# A minibinder against a Burkholderiales thioredoxin

The binder covers a surface of thiol reductase thioredoxin from Burkholderiales made up of a strand bearing two phenylalanines, a largely nonpolar helix face and loops rich in acidic residues. All structures and binding effects described here are computed, not measured.

Target sequence: MGSQAVPALPASQDRAWWVVCFCAQWCGVCREFRDAFDALAQQQPALRMAWVDVEDDEDIVGDLDVETFPTILVAGEGRVRFFGPVLPQMAVLARMVAVLQAGKDEGEADAAAQALFQRVLGSR

Starting minibinder, 68 residues: SYKEMREIAEEIRREALEELRERGIKNAYVAFSPLREDEEEGAFFRALVFFDEDSGFEDYILVVPYRN

Structure prediction before any mutation:
Amino acid sequence: MGSQAVPALPASQDRAWWVVCFCAQWCGVCREFRDAFDALAQQQPALRMAWVDVEDDEDIVGDLDVETFPTILVAGEGRVRFFGPVLPQMAVLARMVAVLQAGKDEGEADAAAQALFQRVLGSR
Amino acid sequence: SYKEMREIAEEIRREALEELRERGIKNAYVAFSPLREDEEEGAFFRALVFFDEDSGFEDYILVVPYRN
């Protein structure tokens, strides 16, 4: 029907879930968290995963003041569902993703987080 | 600003975790995601509350008023 009159996004991209970690190379907690990030990717290969270094990838981060690491962005169906700091543990990350995937879209996403997500997509 | 919202969320997280620990709930975790600011009502957050393995998760909107 009429809801498919907007073909700008591929159907697979419309259903894609992204998990983006924002970290810095100098952060020891981030280096330990990388294992959790990689484990989640192996556990759920359908997830689109990205690791963003806030110093190396300044163009992506822009003016956002991401100073707490790790900071996680989770997006589903093109909309940011969560953007904020998390404990650097696989159990927390995996539960967060599962909750967001099972939950309903809560409406508007934070505008700054949504713009950030679009920059991540554009960088790939 | 996003930085101010994050600082508020971090303080609330620490206080909530301490309160839960005093109740004997040591596996709980609260994650905040900023949604928006309202100069009159305060900062709006999506709050994800993780309990132990048996409790599952809670997901709701939290409004944190600015002090005065």

Each variant is made from, and compared with, the current lead, which is the best design so far. Mutations always refer to the binder.

## The binder's loop and sheet

Binder loop residue Phe57 rests on target Val99. Is F57W deleterious to binding?

Result: Yes, it is predicted to be deleterious. The variant cannot be placed reliably, so crowding by the larger ring is only a guess.

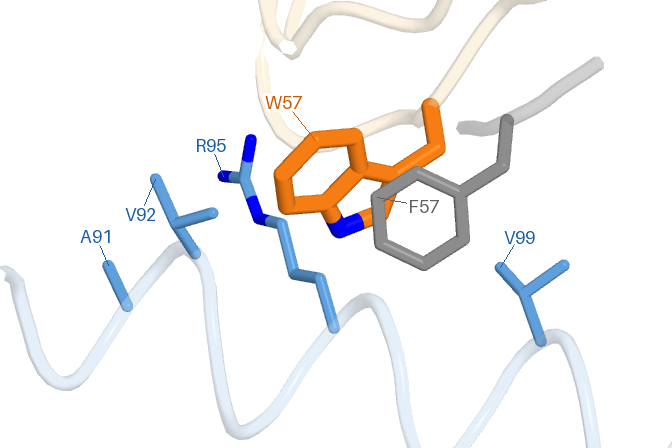
F57W laid onto the earlier pose near target Val92, Arg95 and Val99, with the old side chain gray, the new one orange and target residues blue. Each close-up shows one of several predicted models, with close polar atoms joined by dashes; the discussion ignores those that don't recur across predictions.

In binder strand 1, Phe32 grazes the target from Phe82 to Pro85. Is F32V harmful or helpful to the complex?

Result: Helpful in the model, and it becomes the current lead. Valine makes the same faint contacts, so the gain may reflect its smaller size or its preference for strands.

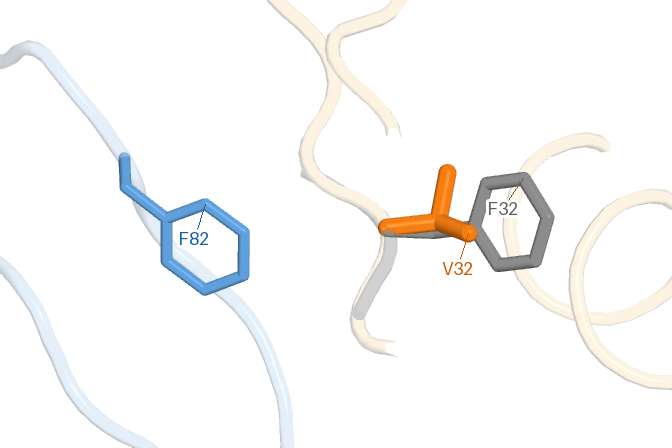
F32V beside target Phe82.

Binder Val32 now skims that same stretch. Following V32R, how does binding compare with the current lead's?

Result: Predicted binding is far worse, and valine stays. No dependable pose emerges; a long, charged side chain may be hard to accommodate near this nonpolar patch.

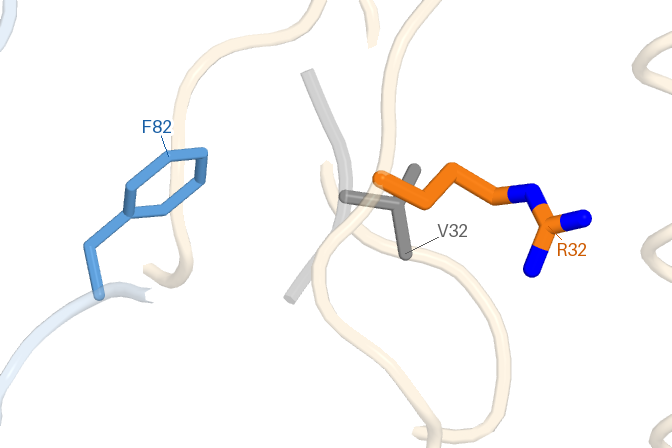
V32R beside target Phe82.

Phe51, in binder strand 2, lightly brushes target Arg95. Can the F51Y variant out-bind the current lead?

Result: No, it is predicted to fall short. Tyrosine adds only a hydroxyl, and without a trustworthy pose the cause remains unclear.

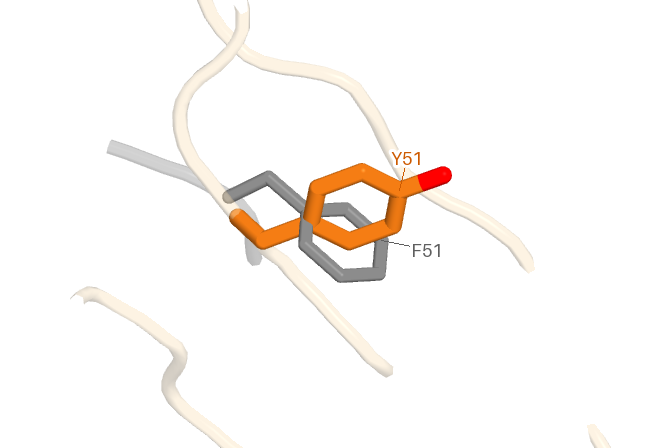
F51Y, with no target residue close enough to draw.

## The binder's helix and the contacts at target Arg95

Glu10, in the binder's helix, has marginal contact with target Pro85. Is E10R likely to improve, impair or maintain binding?

Result: It is expected to improve binding and is carried forward. Arg10 has no lasting target contact. Elsewhere, binder Asp59 gains a salt bridge to target Arg95, and binder Leu48 and Ile61 replace Phe57 against target Val99. Binder Ser55 loses its hold on target Arg95, as does Ile61 on target Glu106. The benefit appears indirect.

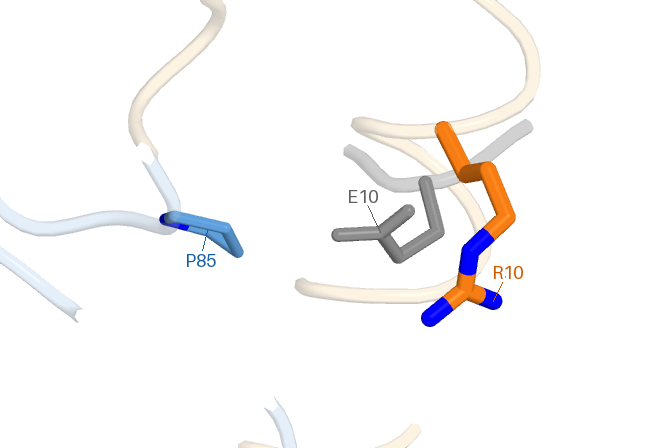
E10R near target Pro85.

In binder strand 2, Phe50 lies against target Arg95, Met96 and Val99, while Phe51 makes a backbone hydrogen bond to that arginine. Is F50L/F51P deleterious to binding?

Result: No, the pair is predicted to be advantageous, and both are kept. Leu50 retains only the Arg95 contact, Pro51 preserves the hydrogen bond, and binder Asp59 now meets target Val99. Leucine may fit more easily, or proline may stiffen the backbone, but neither is tested alone.

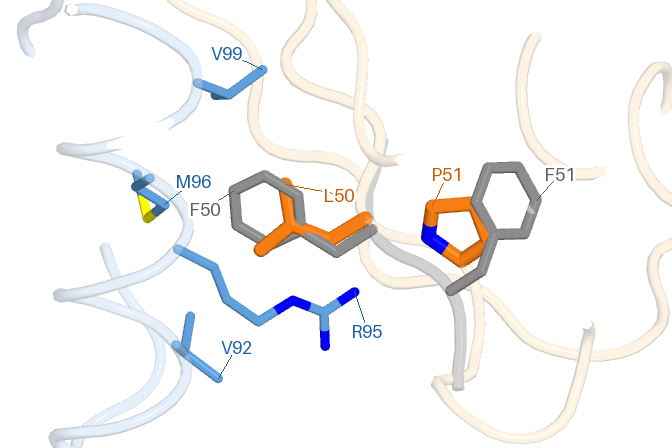
F50L/F51P facing target Val92, Arg95, Met96 and Val99.

Tyr2, in the binder's helix, nestles against target Asp65, Val66 and Phe83. Is Y2R harmful or helpful?

Result: Very harmful, by prediction, so tyrosine stays. Arginine trades that packing for a salt bridge to target Glu67, and binder Leu35 loses contact with target Glu106. The charge pair probably cannot replace the ring's broad contact.

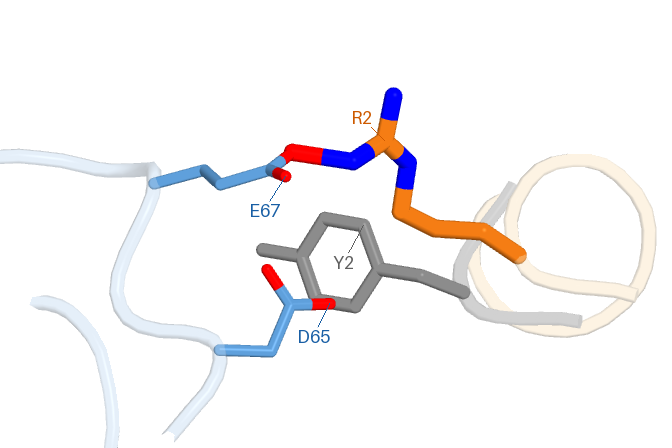
Y2R near target Asp65 and Glu67, with the old binder laid onto the new pose.

One helical turn along, binder Arg6 has no persistent target contact at this stage. Following R6Q, how does the binder compare with the current lead?

Result: It is modelled to bind comparably, and Arg6 is retained. Glutamine only skims target Phe83, Gly84 and Pro85, apparently adding little.

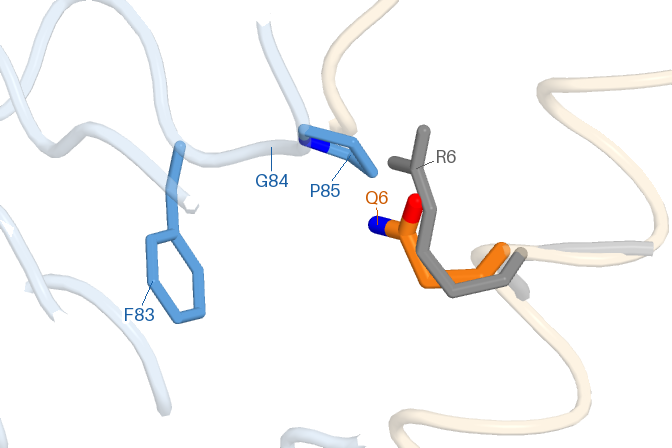
R6Q near target Phe83, Gly84 and Pro85.

## The target's acidic loops and central patch

Arg36, in binder strand 1, leans on target Glu108. Can the R36K variant out-bind the current lead?

Result: Yes, it is predicted to, and it becomes the current lead. Lysine keeps both the positive charge and the Glu108 contact, so the contacts do not explain the gain.

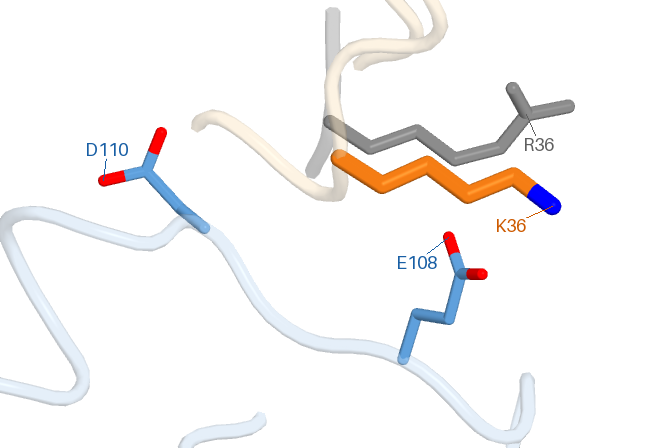
R36K beside target Glu108 and Asp110.

Binder Glu15, in the helix, has no stable target contact, whereas Arg46, in strand 2, lies along target Arg81 and hydrogen-bonds to its backbone. Should E15R/R46F improve, impair or maintain binding?

Result: It is expected to impair binding greatly, and neither mutation is kept. Arg15 finds no steady partner, and Phe46 only grazes Arg81. Binder Arg6, Pro34 and Leu35 also lose contacts. Phenylalanine's inability to supply the hydrogen bond is a plausible cause, though E15R may contribute.

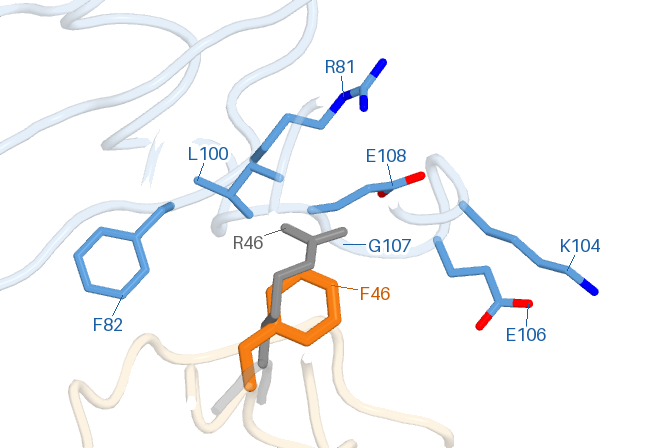
R46F among target Arg81, Phe82, Leu100 and Glu106.

Leu48, in binder strand 2, sits among target Phe82, Met96, Val99 and Leu100. Is L48F deleterious to binding?

Result: Yes, severely so in the model. The ring touches the same residues, but binder Tyr2, Arg6 and Pro34 lose contacts with target Val66, Pro85 and Asp110, respectively. Extra bulk in this hydrophobic patch may shift the whole binder.

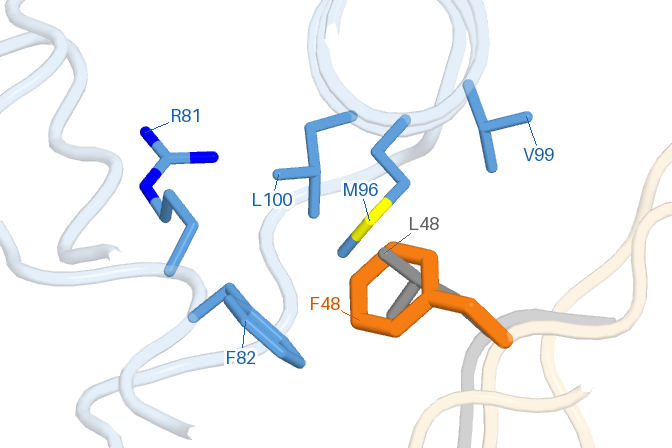
L48F among target Phe82, Met96, Val99 and Leu100.

Leu35, in binder strand 1, touches target Glu106 and shares a backbone-to-backbone hydrogen bond with target Asp110. Is L35K harmful or helpful?

Result: It is computed to be harmful, so leucine remains. Lysine keeps the Asp110 bond and swaps packing on Glu106 for a hydrogen bond to its backbone. Binder Tyr2 moves from target Asp65 and Val66 toward Glu67 and Thr68. The new polar contacts seem not to repay the lost packing.

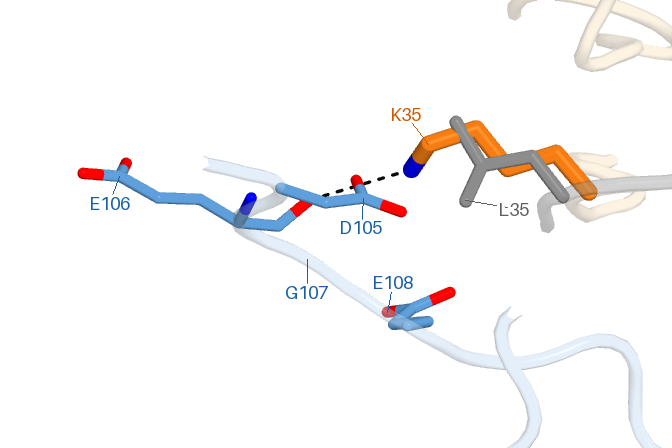
L35K beside target Asp105, Glu106, Gly107 and Glu108.

Binder Tyr2 now contacts target Leu64, Asp65, Val66 and Phe83, while binder Val32 just reaches target Phe82 and Phe83. Following Y2F/V32L, how does binding compare with the current lead's?

Result: Predicted binding is worse, and the pair is dropped. Phe2 rests on target Asp65 and Glu67, away from tyrosine's nonpolar partners, and Leu32 makes only faint contact. The missing hydroxyl, the larger residue at position 32, or both could be responsible.

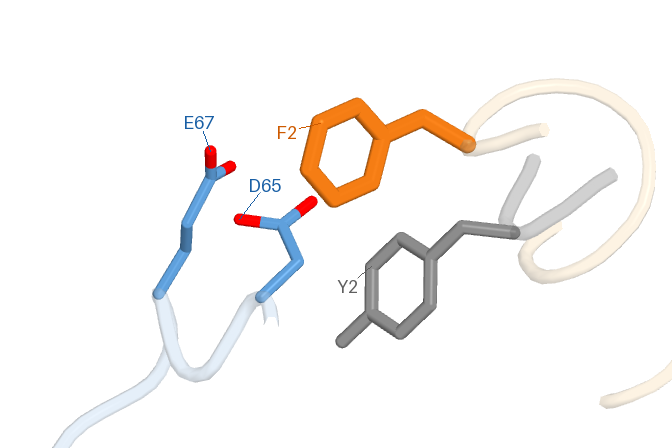
Y2F near target Asp65 and Glu67, with the old binder laid onto the new pose.

Binder Lys36 lies against target Glu108, and Val63, in binder strand 3, brushes target Glu106. Can the K36R/V63T variant out-bind the current lead?

Result: No, it falls short in the prediction. Arg36 still meets Glu108, Thr63 has no lasting contact, and binder Arg46 loses its packing against target Arg81. Undoing the favorable R36K probably contributes; the effect of V63T alone is unknown.

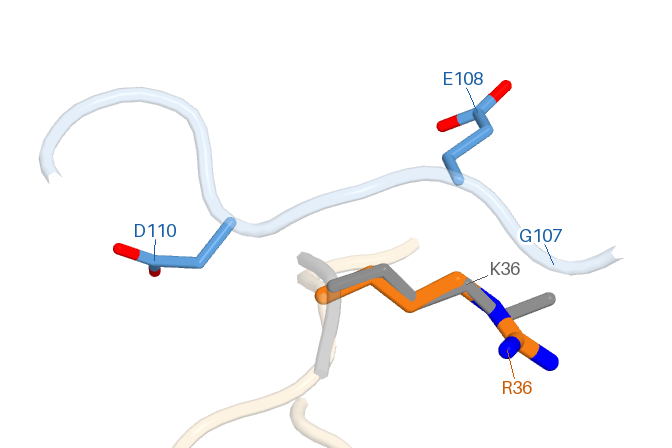
K36R beside target Gly107, Glu108 and Asp110.

Binder Leu48 still spans target Phe82, Met96, Val99 and Leu100. Is L48Y likely to improve, impair or maintain binding?

Result: It is expected to impair binding sharply, and leucine stays. The pose is uncertain, but the similar outcome with phenylalanine suggests that an aromatic ring is too bulky here. Burying a hydroxyl could add to the cost.

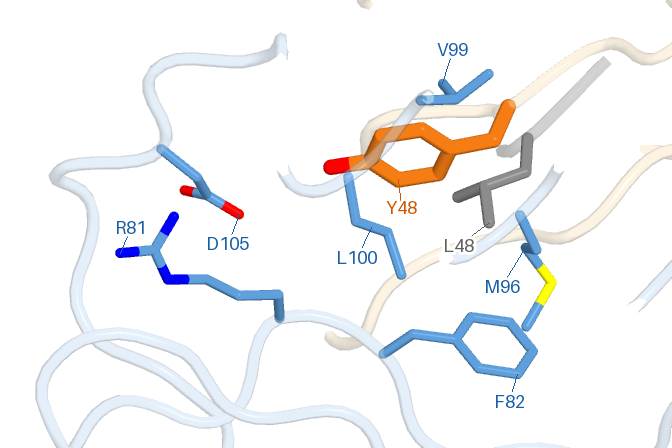
L48Y among target Phe82, Met96, Val99 and Leu100.

Binder Arg46 engages target Arg81 through both packing and a hydrogen bond to its backbone. Is R46K deleterious to binding?

Result: Yes, the predicted loss is large. Lysine keeps the charge and the hydrogen bond but not the packing, and binder Tyr2, Arg6 and Pro34 lose contacts too. Arginine's longer reach and flat guanidinium group may help seat the binder.

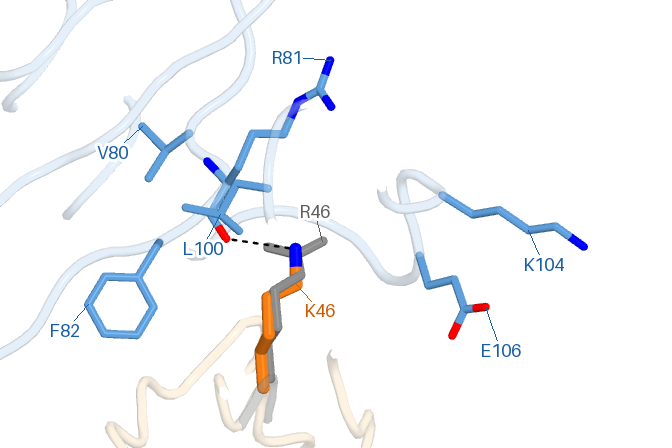
R46K near target Val80, Arg81, Phe82 and Leu100.

## The whole interface

The best design carries E10R/F32V/R36K/F50L/F51P. It is predicted to bind far better than the start, with a confidently modelled interface.

Final sequence: SYKEMREIAREIRREALEELRERGIKNAYVAVSPLKEDEEEGAFFRALVLPDEDSGFEDYILVVPYRN

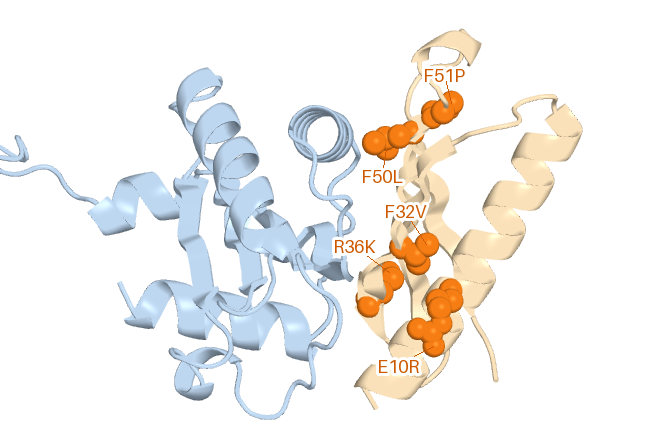
The final complex, with the target pale blue, the binder pale orange and side chains that differ from the start as orange spheres.

Along the target's strand and helix, the predictions favor compact packing and hydrogen bonds to the backbone. Binder position 48 suits leucine against the hydrophobic patch, and position 46 suits arginine beside target Arg81. Binder Leu50, Pro51 and Asp59 gather around target Arg95. Binder Tyr29, Ala31, Ser33 and Ile61 also line the interface, although no variant tests them.

Near the target's loops, the predictions favor tyrosine at binder position 2, leucine at 35 and lysine at 36. They also prefer valine at 32 and arginine at 10, despite little direct contact.

They argue against aromatic rings at binder position 48, arginine at 2 or 32, tryptophan at 57 and lysine at 35 or 46. Acidic loops do not make every added positive charge useful: in these models, preserving close packing tends to serve the binder better than trading it for a new polar contact.